# Pairing a minibinder with a strand of chorismate mutase

A tryptophan closes the chain of this chorismate mutase target, offering a broad aromatic surface near a β-strand that a 66-residue minibinder is modelled to pair with. All structures and binding outcomes here are computed rather than measured.

Target sequence: MVLRLYGIRGATTVKENESQEILKETGRLLETIMQENRLLEENVVSIIFTTTPDLNAEFPAKAARQLGLNNTPLLGTVEADVPHGLPKCIRILIHAYLETGSEIKHVYLNEAVNLRPDMVQKTLSW

Starting binder: NRPLYVIFRDENGKYTLEELDLEDYLDDDGDVDYDKLDALADEYGARVVALMYKDKDGNKVVVTYQ

A model of the two together, with the target as the first chain:
Amino acid sequence: MVLRLYGIRGATTVKENESQEILKETGRLLETIMQENRLLEENVVSIIFTTTPDLNAEFPAKAARQLGLNNTPLLGTVEADVPHGLPKCIRILIHAYLETGSEIKHVYLNEAVNLRPDMVQKTLSW
Amino acid sequence: NRPLYVIFRDENGKYTLEELDLEDYLDDDGDVDYDKLDALADEYGARVVALMYKDKDGNKVVVTYQ
């Protein structure tokens, strides 16, 4: 078995700067990323959470503890305050070991779907 | 009808967009059935590179492959 370190990312948005909204949507995003990539905590090296500056009512990393990720290093930080950036956005970056050649799936939820892949998706209205 | 939009990339690097019926591509738990999508990609001589759909609560989901 040959393992390789992968970066796995996702993003979501919340409707309000409110602790329970931040925890719910962070938890949903993290759980979805882990399920889509079949991750177990033992595979995960670290998880980084970012929020846009308009989200300061709660630590997103708390959602990971609520999901039972008690041994994983977690880091939370603030995203650059770019005026044309997506507001009320939470991003997750996971570093995890998976078998070499694994198909990595990145996940975008709610209004963060607007960060989706480039050219081909521009012509799709949904 | 709940659409499932899938972007495929063939062996020549050509991208195509397909609109599928999401209900035809769910497993027994109501999650996307990737085995069915892979089988369809094989029929097209292509690989899946992205999915776009709405979940059971009406929330938008995008999944992209590395």

In the starting model, binder K60, V62 and T64, on the fourth strand, form backbone hydrogen bonds with target N110, Y108 and H106. Each variant is compared with its parent, the best design so far, and every change is in the binder.

## The paired strand and the target's tail

Should K60P/V62I go into affinity maturation? No; predicted binding falls sharply. In the parent, both positions touch target V113 and W126, but the variant has no reliable pose. Proline lacks an amide hydrogen and may disrupt strand pairing, though its effect is not separated from that of V62I.

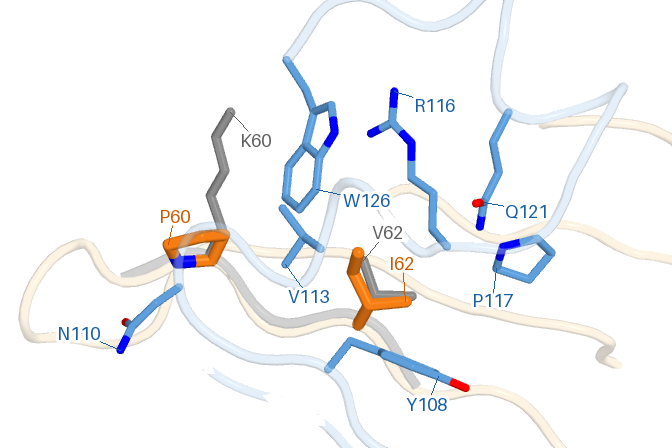
K60P/V62I is overlaid on the parent's pose, with old side chains gray, new ones orange and target residues, including Y108, N110 and W126, blue. The close-ups each come from a single predicted structure, whose polar contacts are dashed; the text follows the consensus of the predictions, so the two can differ.

Does M52T leave the target more firmly bound? No, less firmly, by prediction. On the binder's third strand, methionine reaches target Q121, L124 and W126, whereas threonine keeps only W126. The shorter, more polar side chain probably fills this space less well.

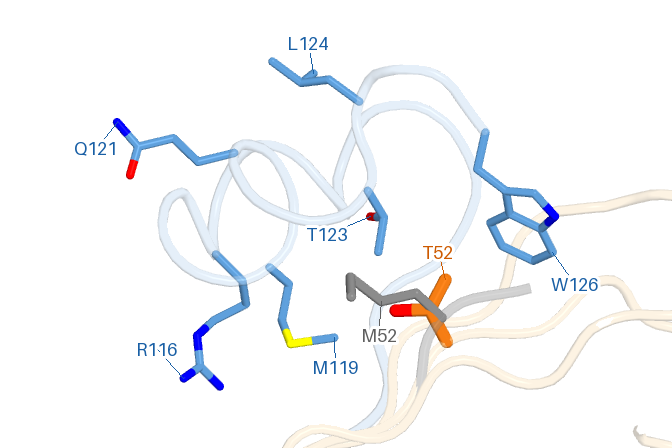
M52T is shown with target Q121, L124 and W126.

After K60V/V61I, does the binder attach better? No, it is expected to attach less well. Binder position 61 still rests against target L109, but position 60 loses V113 and its hydrogen bonds to N110 and W126. That suggests a loosened strand end, although either change could contribute.

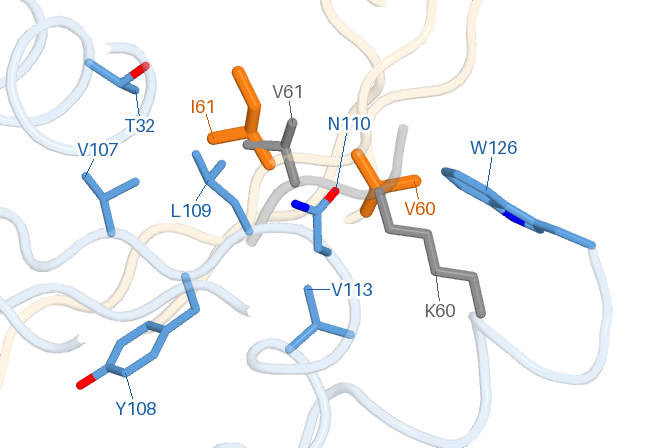
K60V/V61I appears beside target L109, N110 and W126.

With K60P/V63Y as the only difference, would binding stay the same? No, it is predicted to drop steeply. Binder V63 originally lies against target K105; the variant cannot be placed with confidence. Proline is again a suspect, but the bulky tyrosine may also matter.

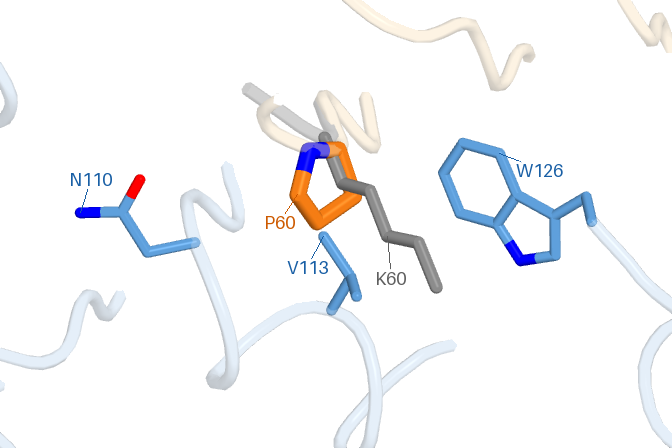
K60P is superimposed on the parent's pose near target N110, V113 and W126.

Is V61W worth taking forward? No; it seems to undermine modelled binding severely. Valine sits against target L109, and no dependable pose emerges with tryptophan. The large ring may not fit beside the paired strands.

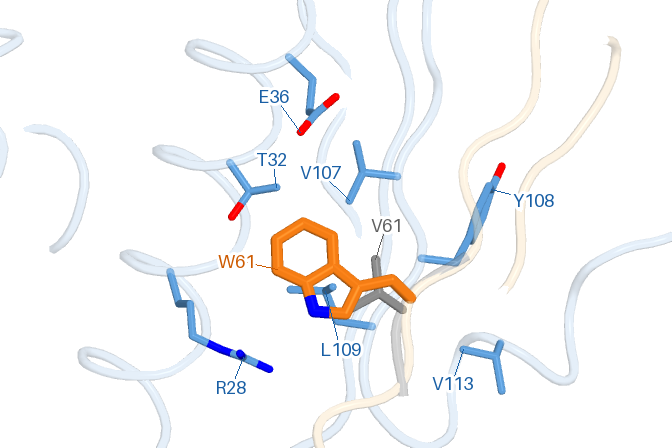
V61W is drawn with target T32, V107 and L109.

## The helix and the surrounding sheet

Does Y34K hold the target more firmly? No, the predicted hold is much weaker. Tyrosine on the binder's first helix hydrogen-bonds to target E36 and lies against E36 and K105. Lysine trades these for a salt bridge to target E103, apparently a poor substitute for the ring and hydroxyl.

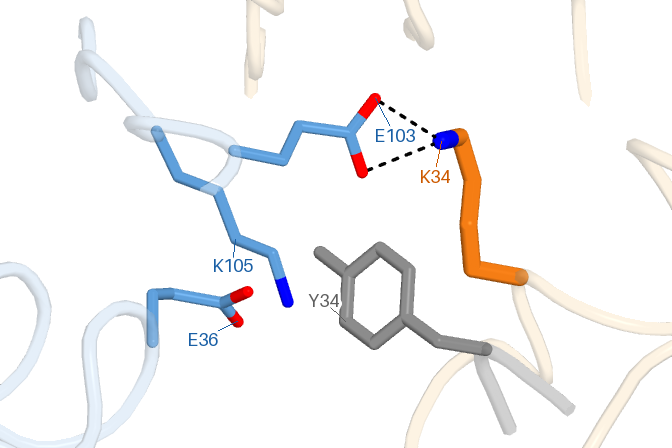
Y34K is shown with target E36, E103 and K105.

Does R47F/N59Y help the binder attach? No, computed attachment is far poorer. In the parent, third-strand R47 has no stable target contact, and fourth-strand N59 only grazes target R28 and N110. The variant's placement is uncertain, and these sparse contacts do not explain the loss.

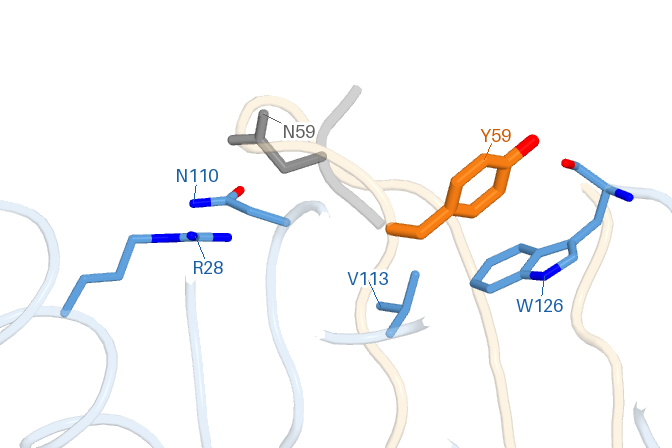
N59Y is laid onto the parent's pose beside target R28 and N110.

Would binding be unchanged by L17F/Y34I? No, a large decrease is predicted. The parent's L17, on the second strand, touches target L124, while its Y34 bonds to target E36. Isoleucine cannot supply that bond, but with two changes and no trustworthy pose, the cause stays open.

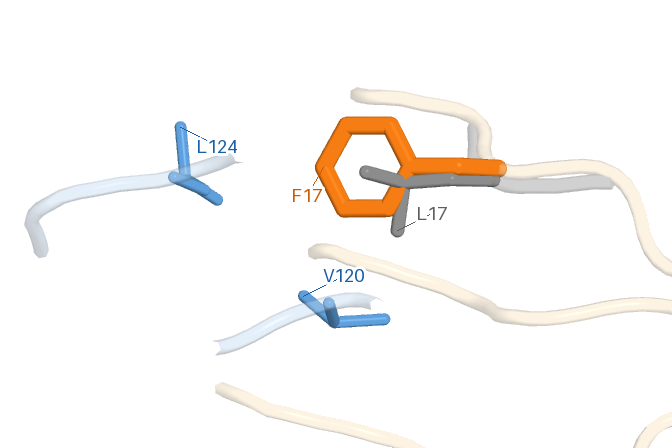
L17F appears with target V120 and L124.

Should I7L/D55S be taken forward? It is optional; predicted binding is about the same, and the parent stays. On the first strand, leucine keeps isoleucine's contact with target V120, as suits a similar hydrophobic residue. On the third, serine just brushes target R28, where aspartate has no steady partner.

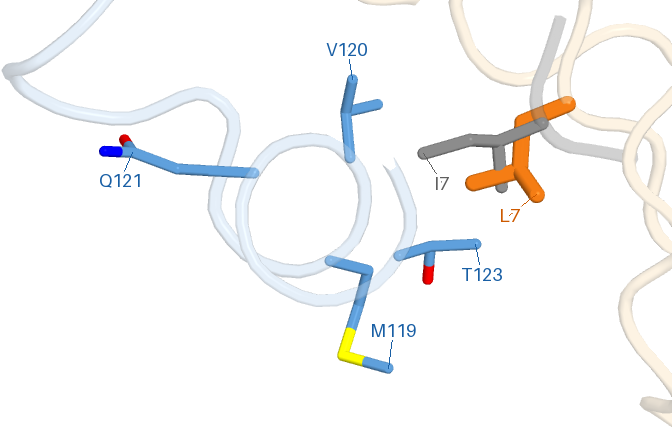
I7L is drawn beside target M119, V120 and Q121.

Is the target held more firmly with I7Y/V62Y? No, far less firmly in the prediction, which yields no convincing pose. Binder I7 originally meets target V120, while V62 nestles among target Y108, V113, R116 and W126. Either tyrosine might crowd its site.

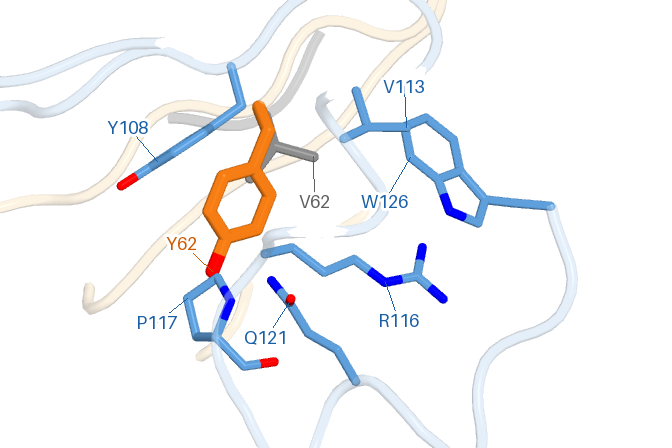
V62Y is overlaid on the parent's pose among target Y108, V113, R116 and W126.

After A50Q/V63H, is attachment better? No, it is predicted to be much worse. The parent's third-strand A50 has no lasting target contact, and its V63 touches target K105. Larger, more polar residues may disturb the sheet, but the variant's pose is too uncertain to tell.

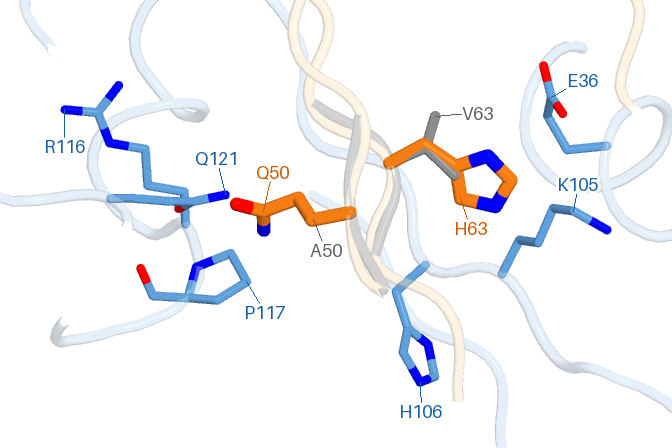
A50Q/V63H is placed on the parent's pose near target K105, R116 and Q121.

If Y34E/K54L were the only difference, would binding hold steady? No, it is expected to decrease. Glutamate replaces tyrosine's contacts with a salt bridge to target K105, but brings negative charge close to E36, probably an unfavorable exchange. Binder position 54, on the third strand, only skims target W126 either way; its contribution is unresolved.

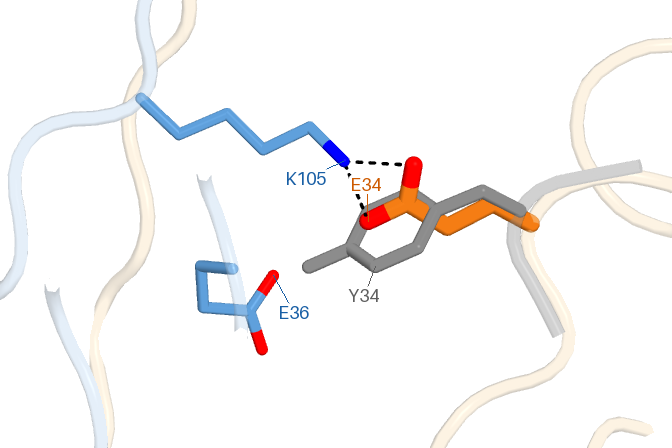
Y34E is shown with target E36 and K105.

## The sheet around the tryptophan, and a binder loop

Does K60F belong in affinity maturation? No; it seems to weaken predicted binding. Phenylalanine makes only glancing contacts and loses lysine's hydrogen bonds to target N110 and W126. Binder Q66 also loses its backbone bond to target I104, suggesting that the disturbance travels along the strand.

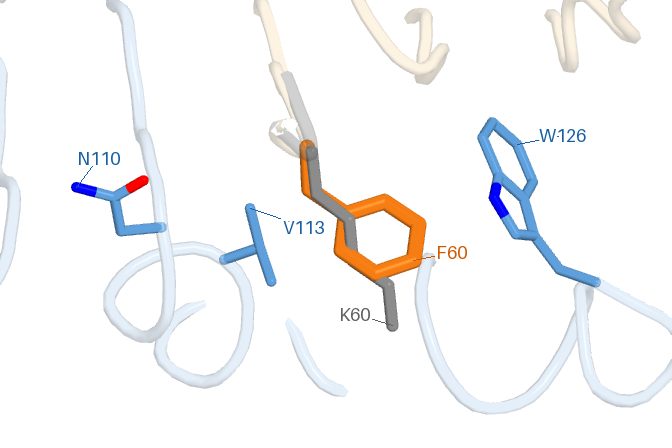
K60F appears beside target N110, V113 and W126.

Does K14E/V32I leave the target more firmly bound? Yes, more firmly by prediction, and this variant becomes the parent. Neither second-strand position 14 nor loop position 32 touches the target consistently, before or after, so direct contacts do not explain the gain. An effect on the binder's own fold or charge is possible.

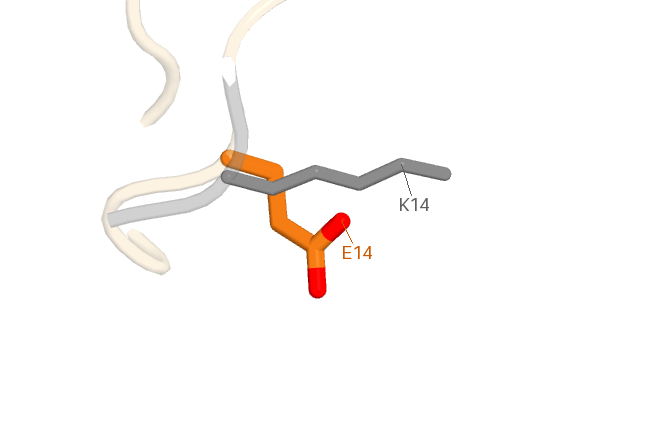
K14E is shown with no target residue close enough to draw.

With V62M, does the binder attach better? Yes, it is predicted to, and the change is kept. Methionine preserves the backbone bond to target Y108 and the packing against Y108 and V113. Compared with valine in the current parent, it gives up target W126 but reaches R116 and M119. A long, flexible, nonpolar side chain seems to suit this space.

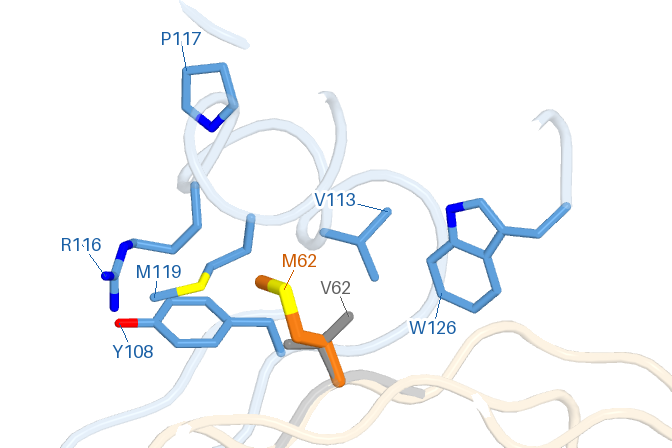
V62M is drawn among target Y108, V113, R116 and M119.

Would L17V/M52L leave binding the same? No, computed binding increases, and both changes carry forward. Binder position 17 shifts from target T123 to K122, which binder Y15 now also touches. Position 52 keeps target W126 and exchanges M119 for V120 and T123. The target's tail may settle better against these hydrophobic side chains, though neither change can be credited alone.

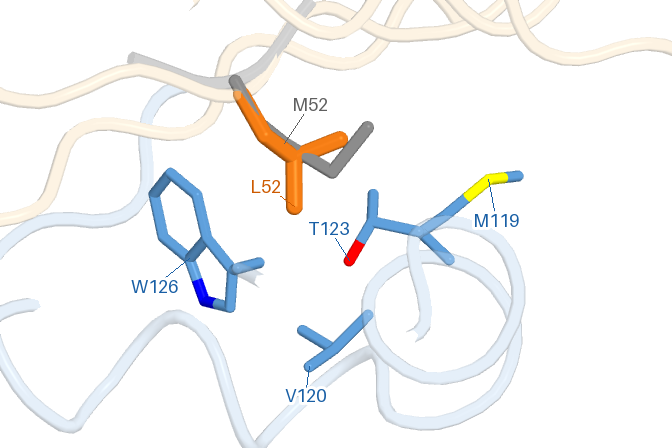
M52L appears with target M119, V120, T123 and W126.

Should K60E/M62S go forward? No; predicted binding suffers greatly. Both positions keep their backbone bonds to the target strand, but their packing shrinks to target V113 alone, losing N110 and W126 at position 60 and Y108 and R116 at position 62. Strand pairing apparently needs support from side chains.

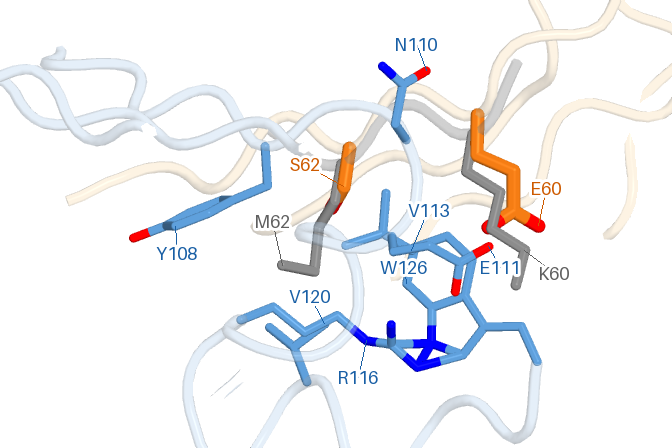
K60E/M62S is shown with target Y108, N110, V113, R116 and W126.

## The whole interface

The best design carries K14E/L17V/V32I/M52L/V62M and is predicted to bind far better than the start, with a confidently modelled interface.

Final binder: NRPLYVIFRDENGEYTVEELDLEDYLDDDGDIDYDKLDALADEYGARVVALLYKDKDGNKVMVTYQ

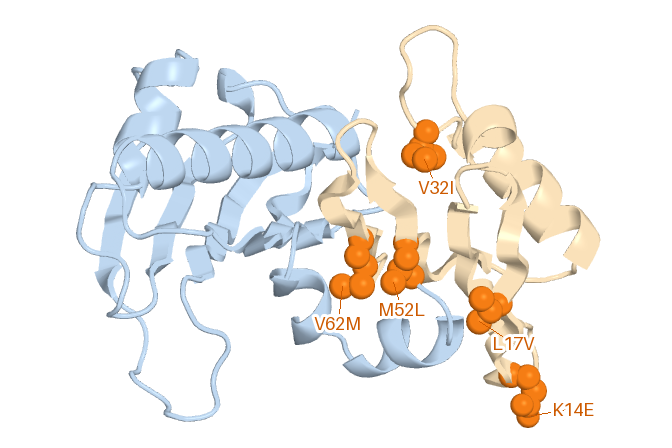
The final complex shows the target in pale blue and the binder in pale orange, with side chains that differ from the start as orange spheres.

The predictions favor a binder strand that pairs with target H106, Y108 and N110, carrying lysine at 60, compact valine at 61 and methionine at 62. On the binder's helix, they favor tyrosine at 34, which both hydrogen-bonds to target E36 and packs against K105. The target's tail, from M119 to W126, rests on aromatic and hydrophobic side chains, here binder Y5, I7, Y15, V17, A50 and L52. Away from the contacts, binder E14 and I32 are favored as a pair.

The predictions argue against a charge at binder position 34, threonine at 52, phenylalanine at 60 and tryptophan at 61. Proline, valine or glutamate at 60, serine or tyrosine at 62, and aromatic rings at 63 also look risky, though each is tested only alongside another change.